# Nanobody substitutions against a cyclophilin-like domain from Enterococcus rotai

Target, possibly one domain of a larger protein: MNGIIENKRFHIELTPNSATKKMREHLPLNIRMADLNGNEKYAYLLEHLPTQREQVRRIEKGDVMLFGSNCLVIFYQTFSTNYSYTKIGKIKEVEQLDFMLETDAVNVLLTP

Starting nanobody (VHH): QVQLVESGGGLVQAGGTLKLSCAASGSISSLNLMAWYRQAPGKQRELVASIISSGRTLYADSVKGRFTISKDNAENTLYLRMNSLKPEDTAVYYCKAAKKTELPIPEYWGQGTQVTVSS

Co-folded model of the target and the binder:
Amino acid sequence: MNGIIENKRFHIELTPNSATKKMREHLPLNIRMADLNGNEKYAYLLEHLPTQREQVRRIEKGDVMLFGSNCLVIFYQTFSTNYSYTKIGKIKEVEQLDFMLETDAVNVLLTP
Amino acid sequence: QVQLVESGGGLVQAGGTLKLSCAASGSISSLNLMAWYRQAPGKQRELVASIISSGRTLYADSVKGRFTISKDNAENTLYLRMNSLKPEDTAVYYCKAAKKTELPIPEYWGQGTQVTVSS
Repeated sequence: MNGIIENKRFHIELTPNSATKKMREHLPLNIRMADLNGNEKYAYLLEHLPTQREQVRRIEKGDVMLFGSNCLVIFYQTFSTNYSYTKIGKIKEVEQLDFMLETDAVNVLLTP
Repeated sequence: QVQLVESGGGLVQAGGTLKLSCAASGSISSLNLMAWYRQAPGKQRELVASIISSGRTLYADSVKGRFTISKDNAENTLYLRMNSLKPEDTAVYYCKAAKKTELPIPEYWGQGTQVTVSS
């Protein structure tokens, strides 16, 4: 899956599961993502996705997760968590994510 | 019913120092005071500094080395100490909090405090 975040191009390696299978049916997605905690951007999808929640214990920079059934999250920091997520994927160009620290919200276009 | 009130703004000469405070009140159980943002006229709101629950701090490059975020959990207050102020720091400063306990995640913003740095 490919992403454009504020005119920057990213490649997203999808985790094969029911959530990503359903999400691909809704591509392209054009969403505006808000900042949370200085370490993640999130947005609510119009459609709820199938979930396969797991305790990840550690979030890594570049992780893409589903929180609940409709909250898509892109993490731009690494930290420990007690929350459960459904894995969506991992951004390959993690070094290019640091600009997200200096922004409030970002426009994200996700494409096949 | 969460209220965030910023204070400590004002007019200051370039090179000066200010300390901003953000006091939380109301239904503050599980509230995380987490970040300072700023917005200059005609510009987008931007993140200035954040503090995560582990105590790790993050700063925008434009303020790194000059600003310090801190939190007093007993007082439910978030601080921003601003040193070596520049005219480019002129903005309304907002604090942000959230309750990361349920979905949708409730976010709270203060009304803001004006900081004006004269040359």

The site combines strand residues (including Leu36, Glu40, Tyr42, Tyr44 and Phe67), loop residues (including Asn37, Arg53, Tyr83, Tyr85 and Asp104) and helical Leu101 and Glu102. Numbering is sequential along each chain and follows no antibody scheme.

All structures and binding effects here are computed, not measured. Each variant is compared with the baseline, the best design so far. The first baseline is the starting nanobody, which has no reliable pose on the target.

## p.Lys100Leu

This CDR3 variant is predicted to bind worse. A charged side chain becomes hydrophobic, but neither design docks convincingly, so contacts cannot explain the difference.

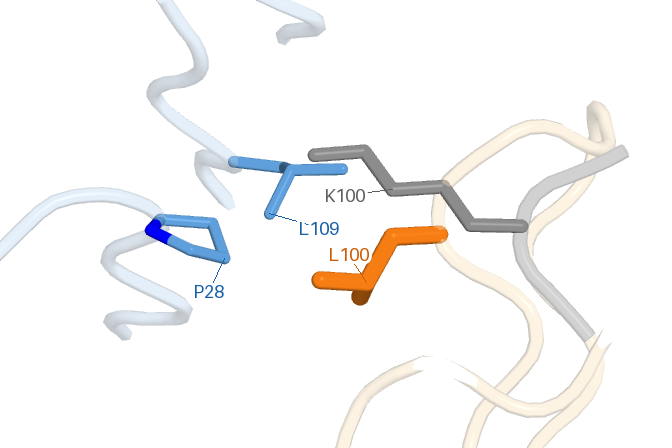
Superimposed binders at p.Lys100Leu near target Pro28 and Leu109, with the old side chain gray, the new one orange and target residues blue. Each close-up shows one of several predicted models, with close polar atoms joined by dashes; the text counts only contacts that most of the models share.

## p.Ser50Asp + p.Tyr59Gln + p.Leu103Pro

The combination is a poorer predicted binder. CDR2 gains an acid and loses an aromatic ring, while proline constrains CDR3. The pose remains uncertain, and no single substitution can be blamed.

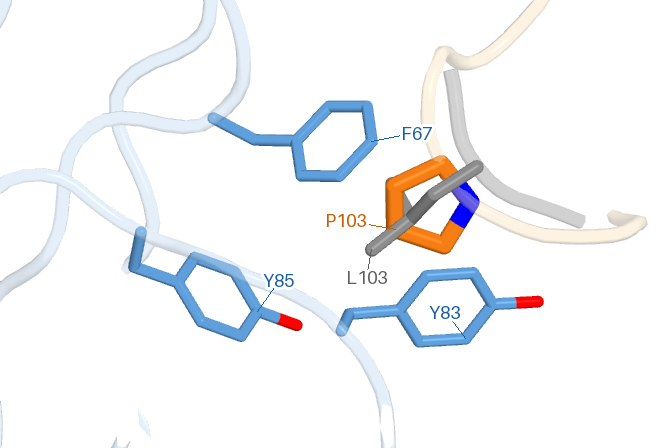
Superimposed binders at p.Leu103Pro, with target Phe67, Tyr83 and Tyr85.

## p.Ser54Arg + p.Leu103Glu + p.Pro104Ala

This variant is predicted to bind better and becomes the baseline. A credible pose appears, in which CDR3 Glu103 forms a salt bridge with target Arg53. Binder Arg54, in CDR2, only grazes target Asn37 and Gly38, and binder Ala104 lightly contacts target Tyr44 and Phe67. The new charge pair is a plausible cause, though removing proline may also let CDR3 settle differently.

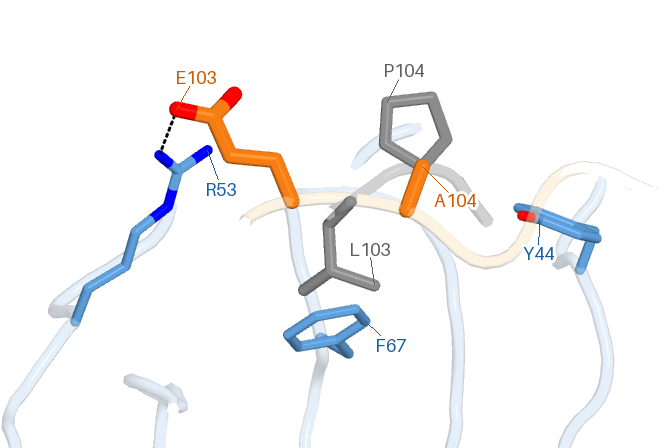
Superimposed binders at p.Leu103Glu + p.Pro104Ala, with target Tyr44, Arg53 and Phe67.

## p.Ile52Thr

Threonine here gives a better predicted binder and is carried forward. Both residues pack against target Asn37 from CDR2, so the contacts show no clear cause. A smaller, polar side chain may suit the neighboring amide better.

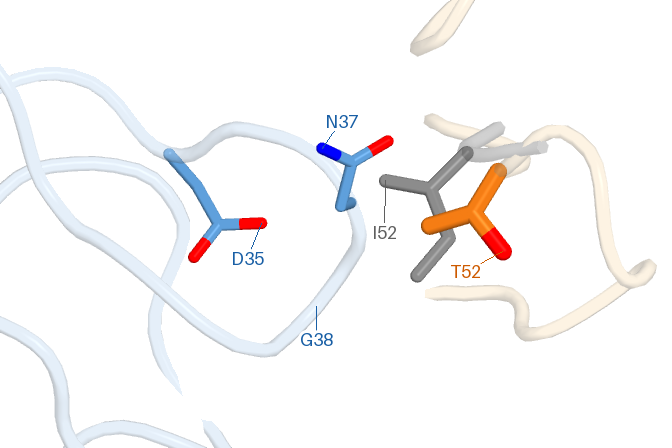
The p.Ile52Thr substitution beside target Asp35, Asn37 and Gly38.

## p.Asn32Arg + p.Thr101Ala + p.Ile105Ser

Together these are predicted to bind far worse, and the pose becomes unreliable. In the baseline, CDR1 Asn32 packs on target Leu36 and Asn37 and hydrogen-bonds to the latter. CDR3 Thr101 only skims target Phe67 and Tyr83, whereas CDR3 Ile105 rests on target Leu36, Tyr42 and Phe67, its backbone hydrogen-bonded to target Tyr44. Serine probably covers that hydrophobic patch poorly, and arginine may crowd the CDR1 contact.

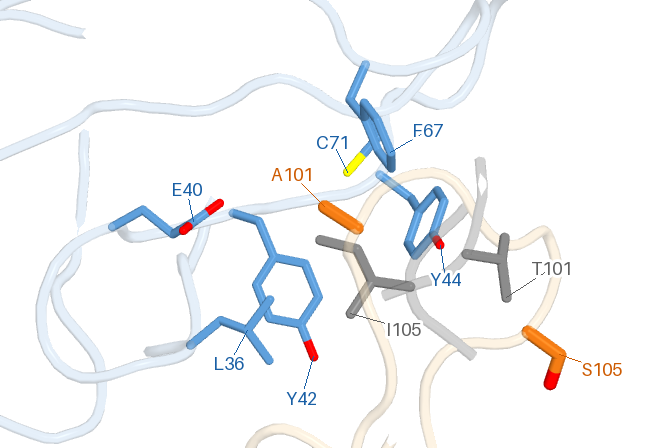
Superimposed binders at p.Thr101Ala + p.Ile105Ser, with target Leu36, Tyr42, Tyr44 and Phe67.

## p.Arg56Leu + p.Thr101Trp + p.Ala104Trp

The result is a much poorer predicted binder. CDR2 Arg56 hydrogen-bonds to the backbone of target Leu101; leucine cannot, and merely brushes target Asn37 and Gly38. The CDR3 tryptophans keep only the faint contacts of the residues they replace, so the variant adds bulk without gaining packing.

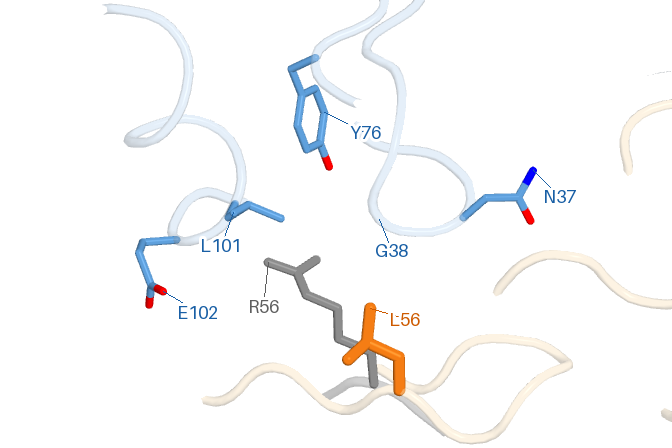
The p.Arg56Leu substitution with target Asn37, Gly38, Leu101 and Glu102.

## p.Ala98Ile

Isoleucine at this CDR3 position is predicted to bind worse. It packs against target Leu36 and Tyr42, which alanine hardly reaches, so added contact does not explain the result. The branched side chain may crowd a patch already occupied by binder Ile105.

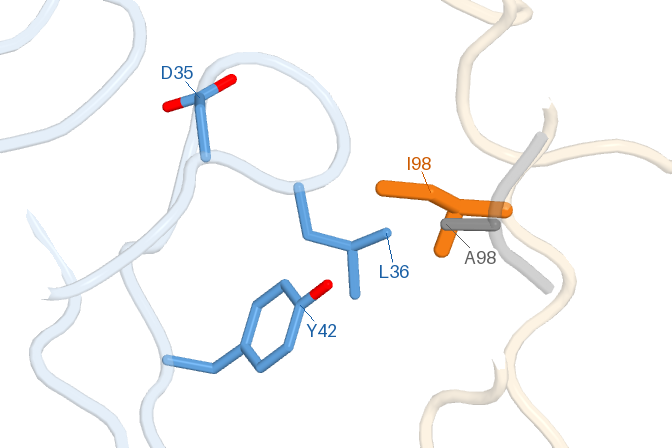
The p.Ala98Ile substitution with target Asp35, Leu36 and Tyr42.

## p.Thr52Val + p.Thr101Leu + p.Ile105Pro

This set is predicted to bind far worse, with no dependable pose. Valine removes the binder's hydroxyl near target Asn37, and leucine enlarges a peripheral CDR3 residue. Proline at binder position 105 changes the hydrophobic packing and lacks a backbone NH, which could disrupt the hydrogen bond to target Tyr44. It is a likely contributor, but is not tested alone.

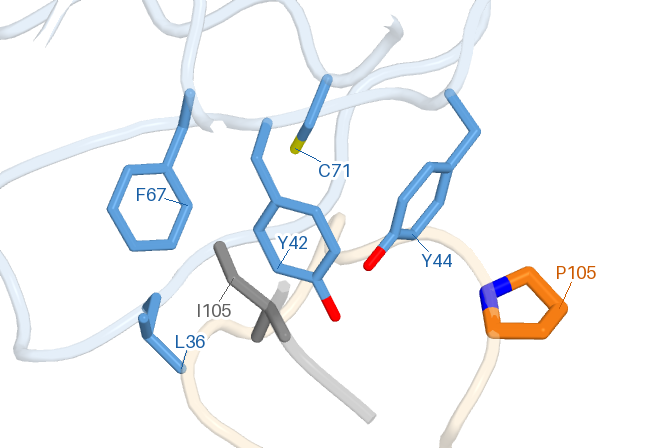
Superimposed binders at p.Ile105Pro, with target Leu36, Tyr42, Tyr44 and Phe67.

## p.Arg56Lys

Lysine is predicted to bind about as well as arginine, and the baseline stays. The hydrogen bond to the backbone of target Leu101 gives way to a glancing contact. That bond therefore seems dispensable, at least while this CDR2 residue stays long and positive.

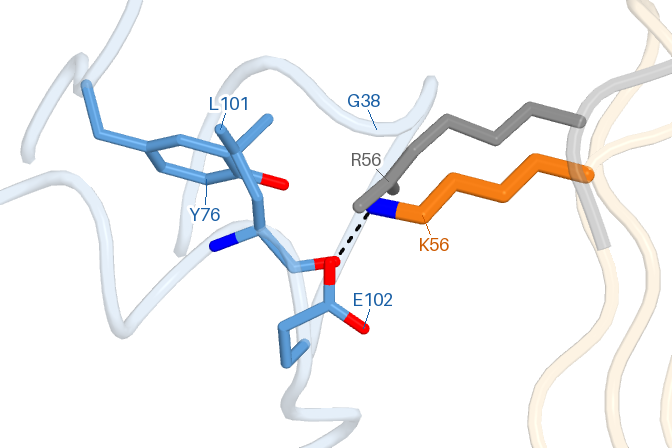
The p.Arg56Lys substitution with target Gly38, Tyr76, Leu101 and Glu102.

## p.Ala98Ser + p.Glu102Leu + p.Ile105Val

These CDR3 substitutions make a far poorer predicted binder that no longer docks reliably. Binder Ala98 and Glu102 have only marginal contacts in the baseline, while valine shortens the side chain lying on target Leu36, Tyr42 and Phe67. Reduced packing could matter, but so could the lost charge or the added hydroxyl.

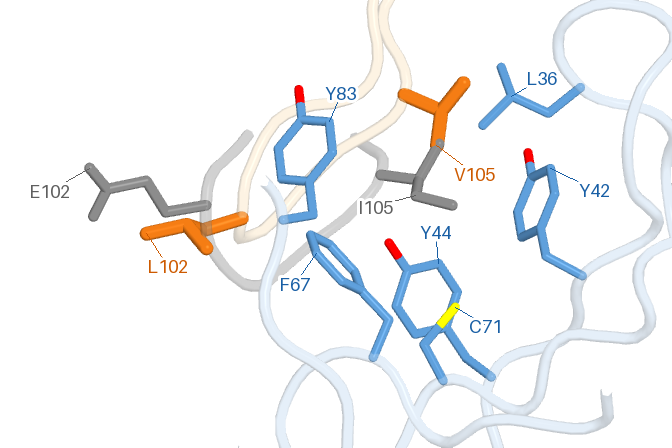
The p.Glu102Leu + p.Ile105Val substitutions with target Leu36, Tyr42, Phe67 and Tyr83.

## p.Lys96Arg

Predicted binding is essentially unchanged, so the baseline keeps lysine. At the base of CDR3, arginine hydrogen-bonds to target Tyr42, which lysine only just reaches. The new bond brings no evident benefit, perhaps because water serves these polar groups equally well.

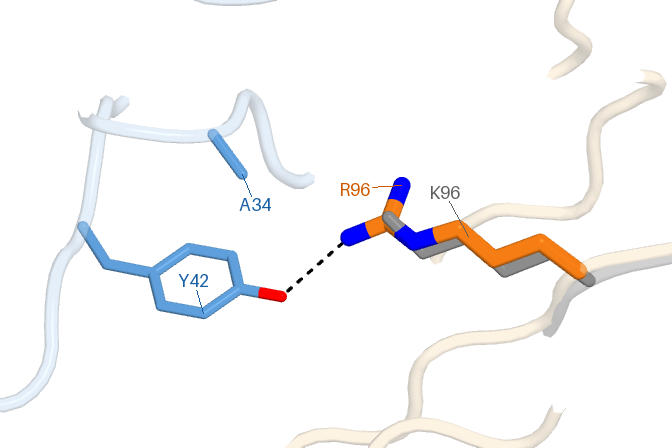
The p.Lys96Arg substitution with target Ala34 and Tyr42.

## p.Leu33Gly + p.Thr101Glu

This pair is predicted to bind far better and becomes the baseline. CDR1 Leu33 only skirts target Asp35 and Leu36, whereas Gly33 makes a backbone hydrogen bond to target Asn37. Binder Ser53 gains backbone and side-chain hydrogen bonds to the same asparagine, while binder Asn32 loses its own. Framework Tyr37 now packs on target Asp104.

Removing the leucine side chain plausibly lets the nanobody sit closer around target Asn37. Binder Glu101 remains as peripheral as threonine, near target Phe67 and Tyr83, but may contribute through charge or loop shape.

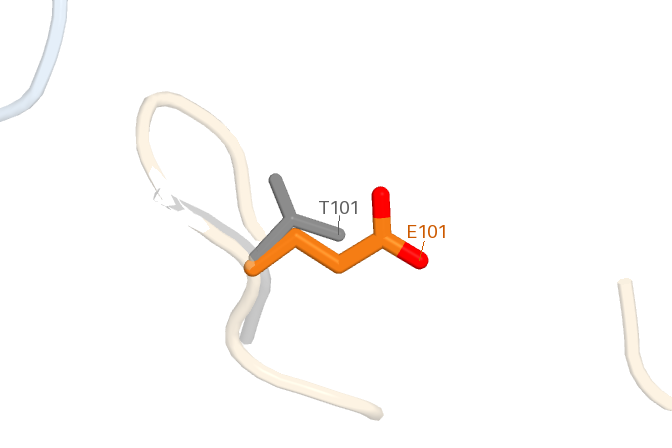
The p.Thr101Glu substitution, with no target residue close enough to be drawn.

## p.Lys100His

Histidine makes a poorer predicted binder. Binder Lys100 packs on target Leu36, Phe67, Tyr83 and Tyr85, forms a salt bridge with target Glu40, and hydrogen-bonds to target Tyr85 and, through the backbone, target Tyr83. Histidine keeps the hydrogen bonds but loses the salt bridge and the Tyr85 packing. Binder Glu103 also stops packing on target Arg53. A shorter, mostly neutral ring seems unable to replace lysine's reach and charge.

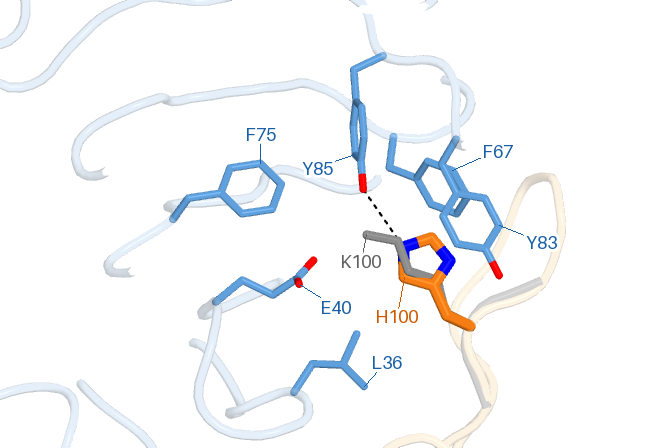
The p.Lys100His substitution with target Leu36, Glu40, Phe67, Tyr83 and Tyr85.

## p.Thr52Asn + p.Lys100Tyr + p.Glu102Gln

The variant is predicted to bind much worse. Binder Tyr100 packs extensively, but trades the salt bridge with target Glu40 for a hydrogen bond and loses the backbone bond to target Tyr83. Binder Gln102 grazes only target Phe67, and binder Glu103 loses its packing on target Arg53. Binder Asn52 and Asn32 gain hydrogen bonds to the backbone of target Asn37, and binder Ala104 packs on target Tyr44. These gains apparently cannot offset the losses, which may stem from either charge removed from CDR3.

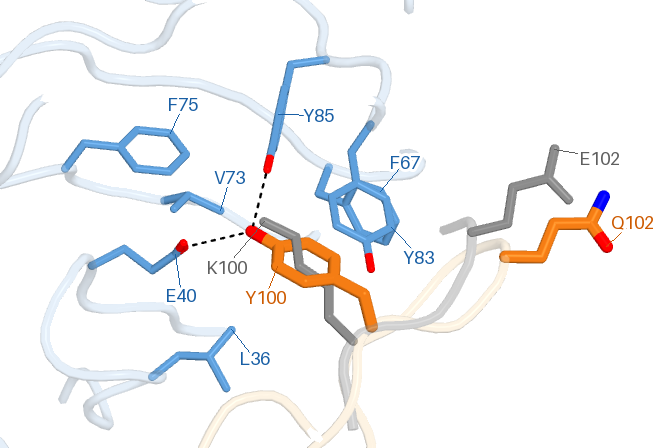
The p.Lys100Tyr + p.Glu102Gln substitutions with target Leu36, Glu40, Phe67, Tyr83 and Tyr85.

## p.Ser53Pro

Proline in CDR2 is predicted to bind worse. It packs against target Asn37 but has neither serine's hydroxyl nor its backbone NH, and the hydrogen bonds from this position disappear. Binder Asn32 picks up bonds to that asparagine, while framework Tyr37 loses its packing on target Asp104, suggesting that the nanobody shifts.

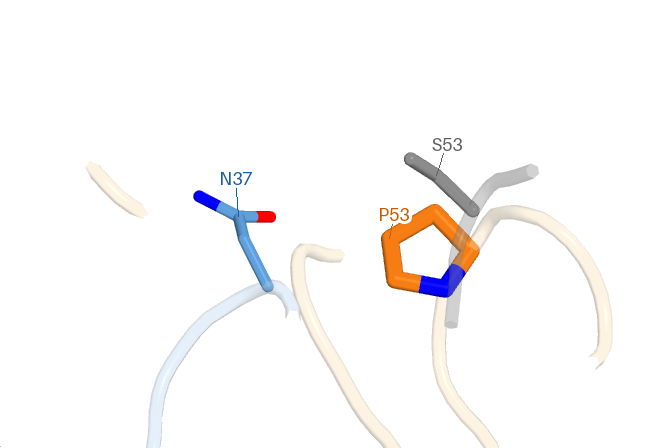
The p.Ser53Pro substitution beside target Asn37.

## p.Glu102Trp

This substitution alone yields a far poorer predicted binder. Tryptophan packs on target Tyr83, whereas glutamate only brushes that residue and target Phe67. However, neighboring binder Glu103 loses its packing on target Arg53. Since the leucine and glutamine variants, each with other substitutions, also fare badly, the acid may support the loop's shape or electrostatics.

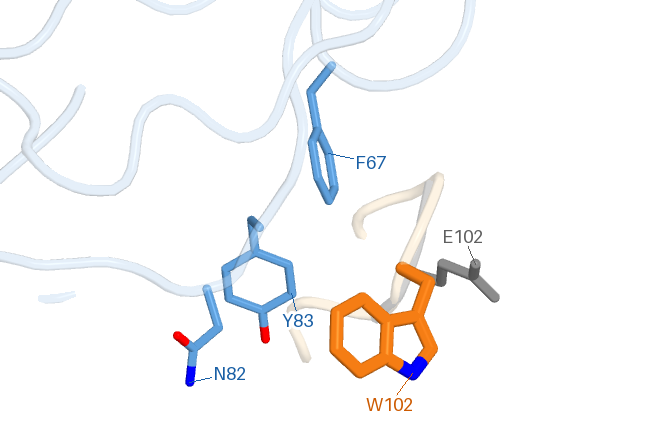
The p.Glu102Trp substitution with target Phe67, Asn82 and Tyr83.

## p.Gly33Ala + p.Glu101Gln

The pair is predicted to bind far worse. Binder Ala33 loses the backbone hydrogen bond to target Asn37 and, like the original leucine, only skirts target Asp35 and Leu36. Binder Ser53 loses its backbone bond to target Asn37, and framework Tyr37 loses its hydrogen bond and packing with target Asp104. Binder Asn32 bonds to target Asn37 instead, and binder Leu58 packs on target Asp104.

Even a methyl group may obstruct the close fit. Binder Gln101 stays peripheral, but because both positions again change together, a role for its lost charge remains possible.

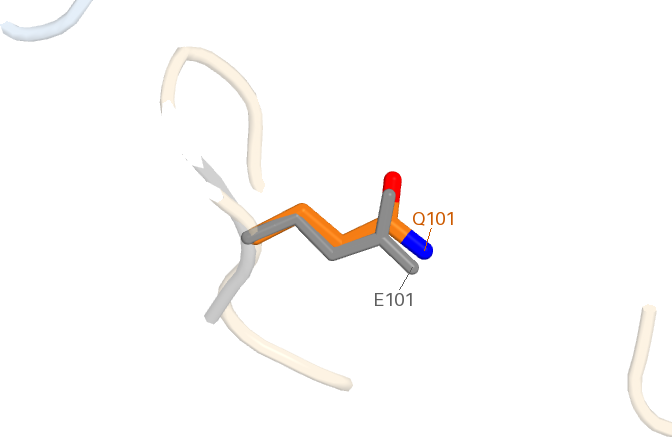
The p.Glu101Gln substitution, with no target residue near enough to be shown.

## The best design and what this target wants

The best design carries p.Leu33Gly + p.Ile52Thr + p.Ser54Arg + p.Thr101Glu + p.Leu103Glu + p.Pro104Ala. It is predicted to bind far better than the starting nanobody, with a confidently modelled interface.

Final sequence: QVQLVESGGGLVQAGGTLKLSCAASGSISSLNGMAWYRQAPGKQRELVASITSRGRTLYADSVKGRFTISKDNAENTLYLRMNSLKPEDTAVYYCKAAKKEEEAIPEYWGQGTQVTVSS

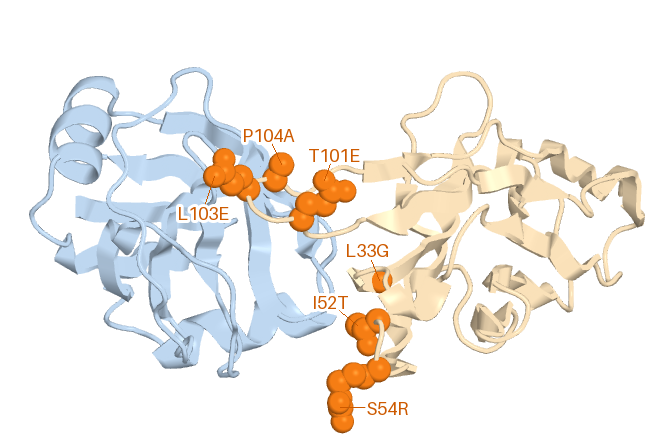
The whole complex, with the target pale blue, the binder pale orange and side chains that differ from the start as orange spheres.

The predictions favor a close, polar fit around target Asn37, supplied by binder Gly33, Thr52 and Ser53 alongside Asn32. In CDR3, they favor Lys100, whose long chain lies among the target's aromatic rings and whose charge meets target Glu40. Binder Glu103 pairs with target Arg53, and binder Ile105 covers target Leu36, Tyr42 and Phe67 while its backbone bonds to target Tyr44. The evidence for Gly33, Glu103 and Ile105 comes only from combined substitutions.

Around this core, framework Tyr37 and Leu47 meet target Asp104, binder Leu58 packs on target Glu102 and Thr103, and binder Glu107 hydrogen-bonds to target Tyr42. Binder positions 56 and 96 accept either lysine or arginine.

The predictions also favor keeping the binder's acids at 101 and 102, despite their slight contacts. They disfavor bulk at binder positions 33, 98 and 102, proline at 53, loss of the positive charge at 100, and variants that replace Ile105. Extra packing is a poor guide here, especially when it comes at the cost of the charge pairs or the fit around target Asn37.